Researcher: The target is an AraC-type arabinose-binding/dimerisation domain-containing protein from unclassified Betaproteobacteria, possibly just one domain: MDNDLKIVRREQSARSRQHRGVLTQVIFECDALEVLRTEMDAGSAFDSLEFGDFSAVHFVIGGTPVFRTQHQSADLMPGDSIIFNDERPYTILNGAPSRSVILSILFKTFVTETRA

The starting binder is a nanobody, numbered sequentially along its chain: QVQLQESGGGLVQAGGSLRLSCAASGTTVSKNVNGWYRQAPGKEREFVAAIKIRGKILYADSVKGRFTISRDNAKNTVYLQMNSLKPEDTAVYYCAVIVREEFRGFGPRYWGQGTQVTVSS

Predicted structure:
């Protein structure tokens, strides 16, 4: 048995992708679920459309990012969690000069096909 | 690689209609998230509409009921039908695609060059 313990090191580049000041590491994936660690440089952002058809729960590990939709904005602190419905896109923005670190769980919801 | 070309912009009277098209190459629209954004002078680019991979559609509240996003998979093209246009709809409109079919986590986003829509009162 060769998989009793798996450690995903922070510095492992093979499981990481950098895009527009956002460094994303895939910690775990299967068909239904992806777990991501995301490091955000000052001024960087990601939005919910970048997850494709996945929904997400986000956990703020470090920094003070901002959750933003068309209608609302909320300042976040380490320890905060974000649960949002799929009614509209949202953005997570690091407007602070220091890094933000976010753990995200991406998951599929039921998608009702249009019958018309 | 991935290229997006918008067309269909122009000048129209308030209350009028326009249909924007976004022809894609280097990717398949039916396997991606497709979206429209707009940017008025002096303002940030804002979300207008999106159609997700399995067909869920989202609209900005300011356009809901007036604009319709759709795609034609055979033509690899995304559309934005804009009805009941208002002067505040005046902007450069950009199509975007978020390519998820081969990526985990955040999919990369590609942009078109934009098409001007001007709505006169």
């Amino acid at each position: 048995m060769d998989n009793d313990l798996k450690i995903v090191r922070r510095e492992q580049s093979a499981r990481s992708r950098q895009h527009r000041g956002v460094l994303t590491q895939v910690i775990f994936e299967c068909d239904a679920l992806e777990v991501l660690r995301t490091e955000m440089d000052a001024g960087s952002a990601f939005d919910s459309l970048e997850f494709g058809d996945f929904s997400a729960v986000h956990f703020v590990i470090g920094g003070t990012p901002v959750f933003r939709t068309q209608h609302q904005s909320a300042d976040l602190m380490p320890g905060d969690s974000i649960i949002f419905n799929d009614e509209r896109p949202y953005t997570i923005l690091n407007g602070a000069p220091s890094r933000s670190v976010i753990l995200s769980i991406l998951f599929k919801t039921f998608v009702t096909e249009t019958r018309a | 690689q991935v290229q997006l070309q918008e067309s269909g912009g122009g000048l129209v009277q308030a209350g009028g209609s326009l249909r924007l098209s976004c022809a894609a190459s280097g990717t398949t629209v039916s396997k991606n998230v497709n979206g429209w954004y707009r940017q008025a002078p002096g303002k940030e680019r804002e979300f207008v509409a999106a159609i997700k991979i399995r067909g869920k559609i989202l609209y900005a509240d300011s356009v809901k009921g007036r604009f319709t996003i759709s795609r034609d998979n055979a033509k690899n093209t995304v559309y934005l039908q804009m009805n009941s246009l208002k002067p505040e709809d005046t902007a450069v409109y950009y199509c975007a695609v978020i390519v998820r079919e081969e990526f985990r986590g955040f999919g990369p986003r590609y942009w078109g060059q934009g098409t001007q829509v001007t709505v006169s009162s």

What does the site look like?

Modeller: All structures and binding effects here are predicted, not measured. The binder's CDR3 lies across the target's strands and the short helix formed by L49, E50 and F51. Its CDR2 meets the target's loop residues D53 and D86, while its framework reaches target H71 and P89.

Researcher: Does R104F with G105P, both in CDR3, hurt binding?

Modeller: No, predicted binding is essentially unchanged. Position 104 trades a salt bridge with target E29 for packing against R15, S16, R17 and V26. Proline at 105 rests on target L36, F51 and L106, but the backbone hydrogen bond to E34 disappears, as does one between binder G107 and target E50. Gains and losses may cancel, so the starting design remains the current lead.

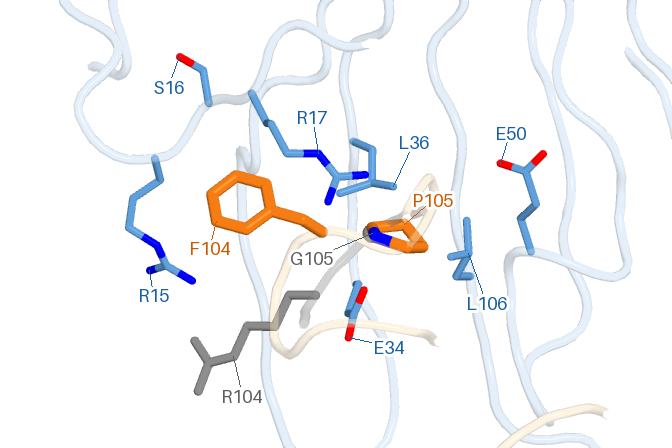
Binder R104F and G105P near target R15, R17, E34 and L36, with old side chains gray, new ones orange and target residues blue. Throughout, dashed lines are the polar contacts of just the one model drawn; a bond that most other predictions lack is treated as absent in the text.

Researcher: Rate V33P in CDR1 with I53E in CDR2.

Modeller: Very harmful, the predictions suggest, and no reliable complex emerges. Binder V33 originally packs against target L49 and G52, and binder I53 against target D53. Glutamate might repel that aspartate, or proline might distort CDR1; the pair cannot tell us which.

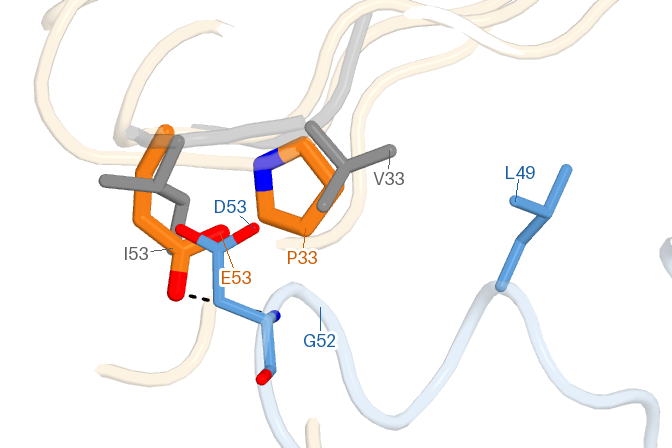
Binder V33P and I53E beside target L49, G52 and D53.

Researcher: What would you expect from I53H with R54E, in CDR2?

Modeller: Expect much weaker binding, with no dependable placement of the binder. Both original residues make backbone hydrogen bonds to target D53, and R54 adds a salt bridge. Reversing that charge plausibly repels D53, despite the target's positive K108 nearby, though the histidine could also contribute.

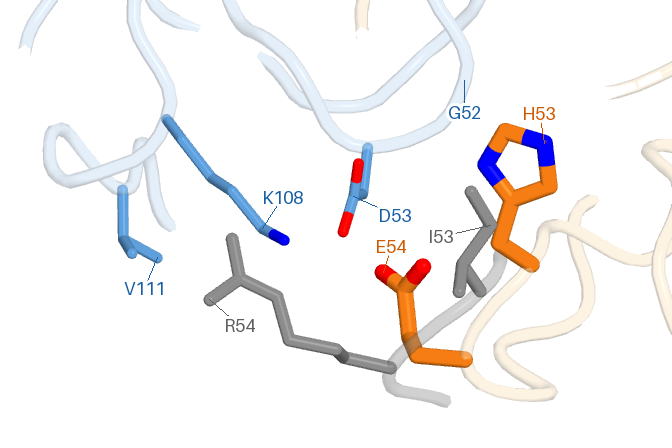
Binder I53H and R54E near target D53 and K108.

Researcher: Would one anticipate L58K in CDR2 with F106Y in CDR3 to bind less well than the current lead?

Modeller: Yes, far weaker binding is anticipated, and the binder's position becomes uncertain. Its L58 normally leans on target P89, while F106 nestles among V22, T24, T38, F46, E50 and F51. Both replacements bring polar groups into largely nonpolar contacts, a possible cost at either site.

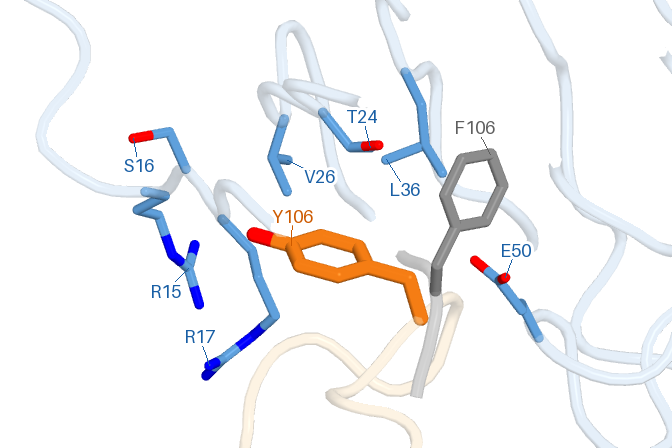
Binder F106Y among target R17, T24, L36 and E50.

Researcher: Does R100Q, in CDR3, hurt binding?

Modeller: Yes, it is predicted to. Arginine forms a salt bridge with target E34, hydrogen-bonds to the F51 backbone and packs against F51, G52 and F54. The shorter, neutral glutamine retains only the G52 contact, suggesting that reach and charge matter here.

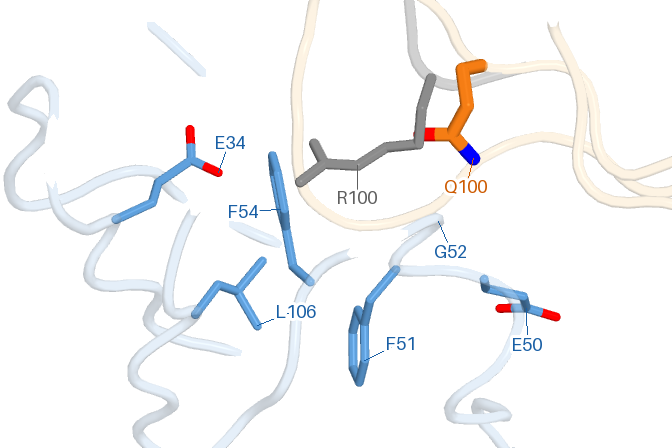
Binder R100Q near target E34, F51, G52 and F54.

Researcher: Rate I53P with R104F.

Modeller: Beneficial, most likely, and this variant becomes the current lead. Binder P53 still packs against target D53, though without the backbone hydrogen bond. F104 gives up the bridge to target E29 and spreads over R15, S16, R17, T24 and V26. Broader packing and a stiffer CDR2 could each help, but neither replacement appears alone.

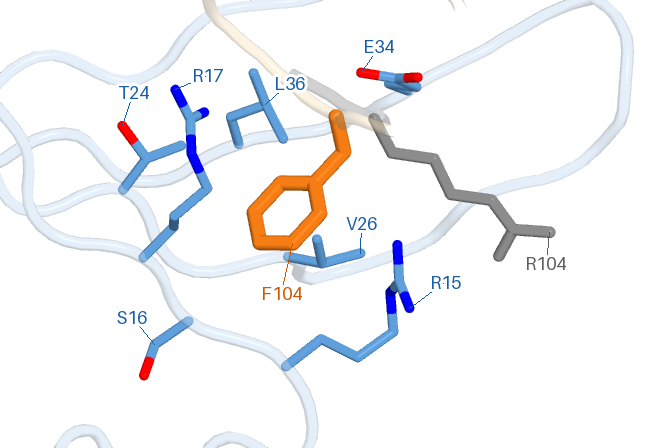
Binder R104F against target R15, S16, R17, T24 and V26.

Researcher: What would you expect from R109L, in CDR3?

Modeller: Expect much weaker binding. Arginine bridges to target D47 and E50, whereas leucine finds no lasting contact. The loss seems to come from surrendering those interactions with nothing in return.

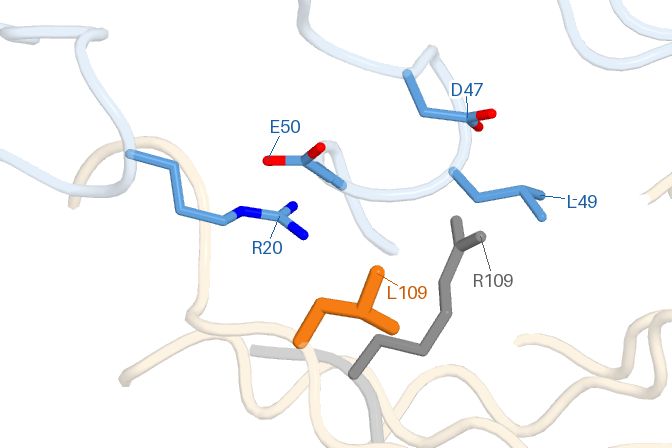
Binder R109L near target D47 and E50.

Researcher: Would one anticipate K52P in CDR2 with I98N in CDR3 to bind less well?

Modeller: Yes, much weaker binding is anticipated, without a credible bound arrangement. Binder K52 only grazes the target around G52 and D53, but proline could disturb the CDR2 backbone. Asparagine at 98 removes a hydrophobic side chain from against target L49 and E50. Either might be responsible.

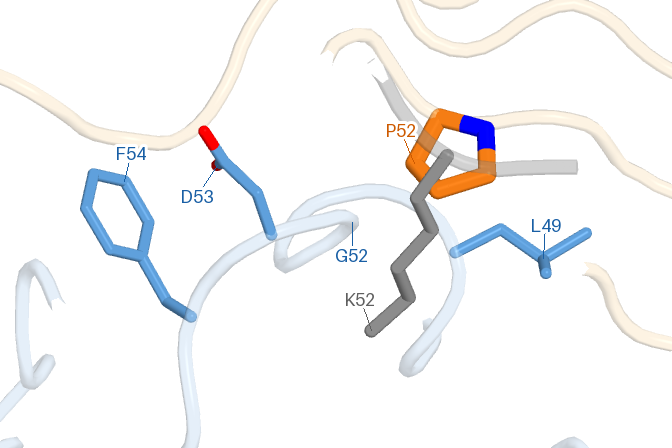
Binder K52P near target L49, G52, D53 and F54.

Researcher: Does E101D with P108I, both in CDR3, hurt binding?

Modeller: No, the pair is predicted to help, and it joins the current lead. Neither acid at 101 holds a steady target contact. Proline at 108 merely brushes target R17, while isoleucine packs against R17 and H19. Binder E102 and F103 also gain backbone hydrogen bonds to target R15. The loop may sit better, though the credit cannot be divided.

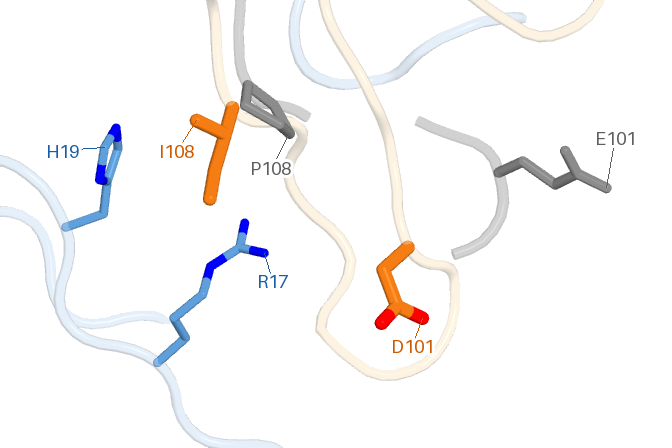
Binder P108I and E101D, with target R17 and H19.

Researcher: Rate R109F.

Modeller: Beneficial, most likely, so it is carried forward too. In the lead it replaces, arginine bridges only to target D47; phenylalanine packs against both D47 and E50. Positive charge therefore looks dispensable if something else makes contact. A broad ring may manage what leucine does not, although the leucine variant has a different surrounding loop.

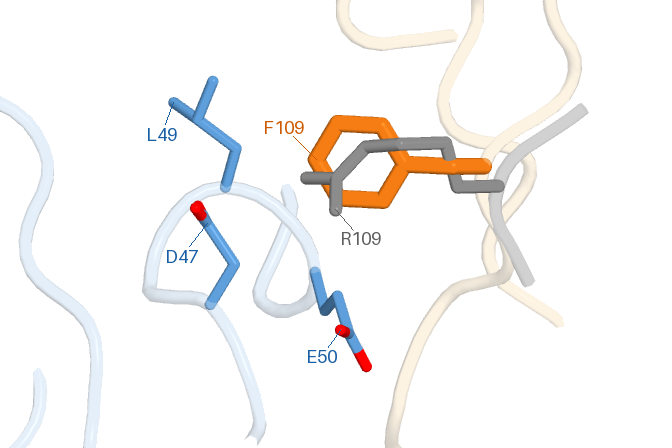
Binder R109F beside target D47, L49 and E50.

Researcher: What would you expect from G105P with F106Y?

Modeller: Expect weaker binding, likely. Proline packs against target V26 and E34, which glycine hardly reaches. Tyrosine keeps the backbone hydrogen bond to target R17 but loses phenylalanine's contacts with L36 and F46. Its hydroxyl may fit poorly, consistent with the earlier tyrosine variant, yet neither isolates it. The current lead stands.

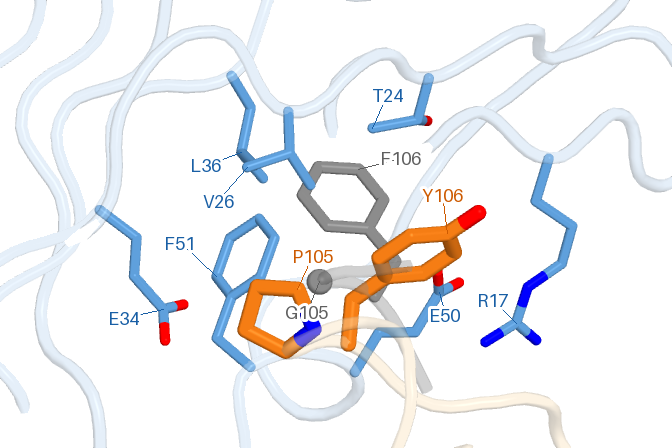
Binder G105P and F106Y near target R17, V26, E34 and L36.

Researcher: Would one anticipate Y59M in CDR2 with F106M to bind less well?

Modeller: No, comparable binding is anticipated, and the lead is unchanged. Position 59 makes no stable contact either way. Methionine at 106 preserves the backbone bond to target R17 and the packing against T24, L36, F46 and F51, adding E50. This pocket apparently accepts a flexible nonpolar chain as well as a ring.

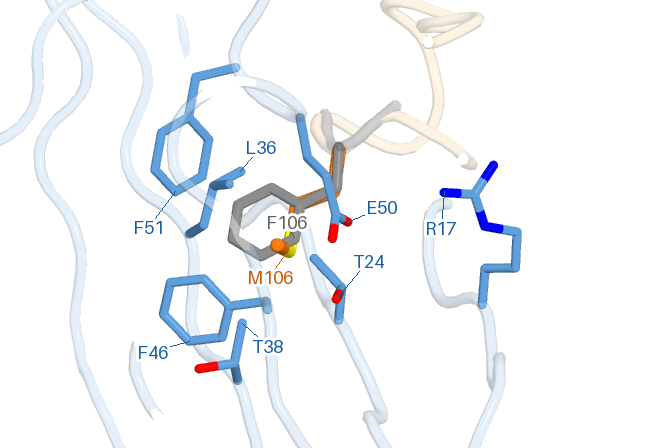
Binder F106M among target T24, L36, F46 and F51.

Researcher: Does G55L in CDR2 with F109E hurt binding?

Modeller: Yes, the prediction is weaker binding. Glutamate gains a salt bridge with target R20, but abandons the ring's packing on D47 and E50 and brings negative charge close to E50. That looks a poor exchange. Position 55 has no persistent contact before or after, though losing glycine could strain the loop.

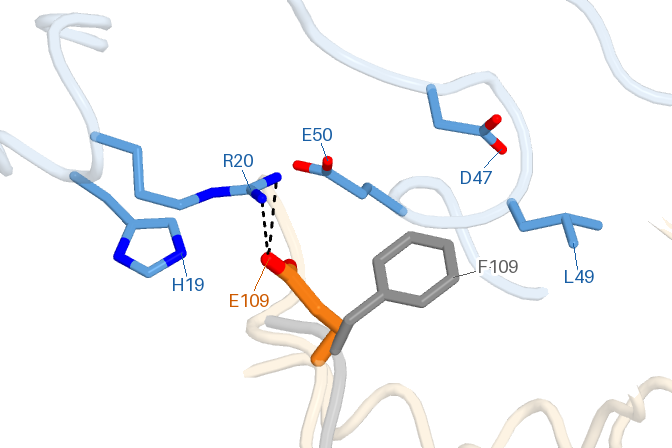
Binder F109E near target R20, D47 and E50.

Researcher: Rate Y59W with G107K, the latter in CDR3.

Modeller: Strongly harmful, by prediction. Tryptophan, like tyrosine, does not engage the target. Binder G107 forms a backbone-to-backbone hydrogen bond with target E50. Lysine still bonds to that backbone and packs against E50 and F51, but binder F106 loses its bond to target R17, and R100 and F103 lose some packing. The added side chain may displace its neighbours.

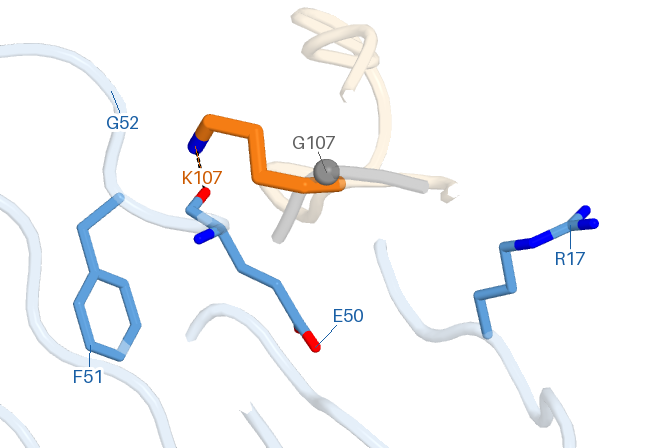
Binder G107K near target R17, E50 and F51.

Researcher: What would you expect from I57V in CDR2 with G107Y?

Modeller: Expect far weaker binding, with no trustworthy model of the complex. Binder I57 has no regular target contact, and valine is a modest change. Tyrosine adds bulk where the binder's backbone meets target E50. Together with the lysine variant, this suggests little room at 107, although both carry a second replacement.

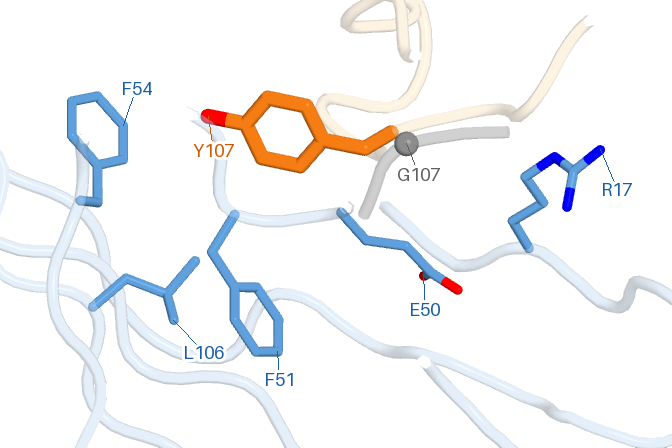
Binder G107Y near target E50, F51 and F54.

Researcher: Would one anticipate L58I to bind less well?

Modeller: No, similar binding is anticipated. Isoleucine keeps leucine's contacts with target E87 and R88 but loses P89. Binder D61 gains a salt bridge with target R88, while binder K56 loses its hydrogen bond to D86 and packs against E87. These shifts seem to balance, and leucine stays.

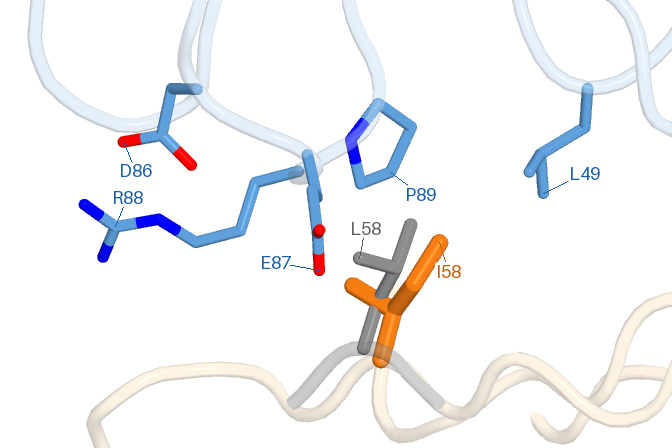
Binder L58I beside target E87, R88 and P89.

Researcher: Which design comes out best overall?

Modeller: The one carrying I53P, E101D, R104F, P108I and R109F. It has a confidently modelled interface and is predicted to bind far better than the starting design: QVQLQESGGGLVQAGGSLRLSCAASGTTVSKNVNGWYRQAPGKEREFVAAIKPRGKILYADSVKGRFTISRDNAKNTVYLQMNSLKPEDTAVYYCAVIVRDEFFGFGIFYWGQGTQVTVSS

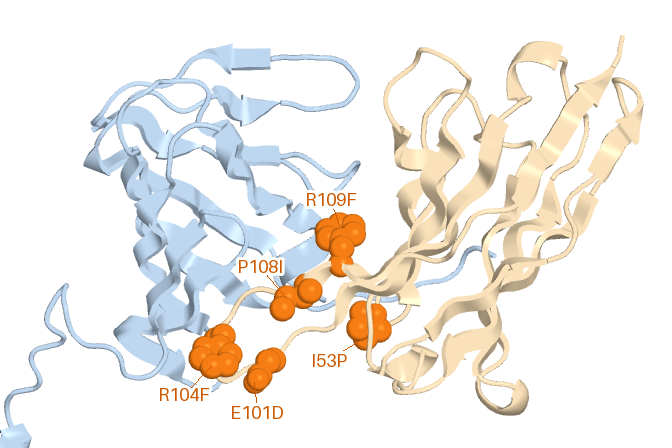
The final complex, with the target pale blue, the binder pale orange and side chains differing from the start as orange spheres.

Researcher: So what does this target want from a binder?

Modeller: The predictions favor a closely fitted CDR3. Arginine at 100 reaches target E34, and phenylalanine or methionine at 106 fills the pocket lined by target T24, L36, F46 and F51. Glycine at 107 lets the backbone approach target E50, and phenylalanine at 109 covers D47 and E50. Binder F104 and I108 pack along the target's R15 to H19 stretch, though each arrives with a partner replacement.

Elsewhere, the favored design keeps nonpolar V33, F47, A50 and I98 around target L49, holds P53 and R54 against target D53, and has leucine at 58, where isoleucine is comparable.

The predictions most directly discourage glutamine at 100 and leucine at 109. Paired replacements also caution against acids at 53, 54 or 109, tyrosine at 106, bulk at 107, proline at 33 or 52, and polar side chains at 58 or 98. Even beside the target's acidic residues, close packing can apparently serve better than a salt bridge.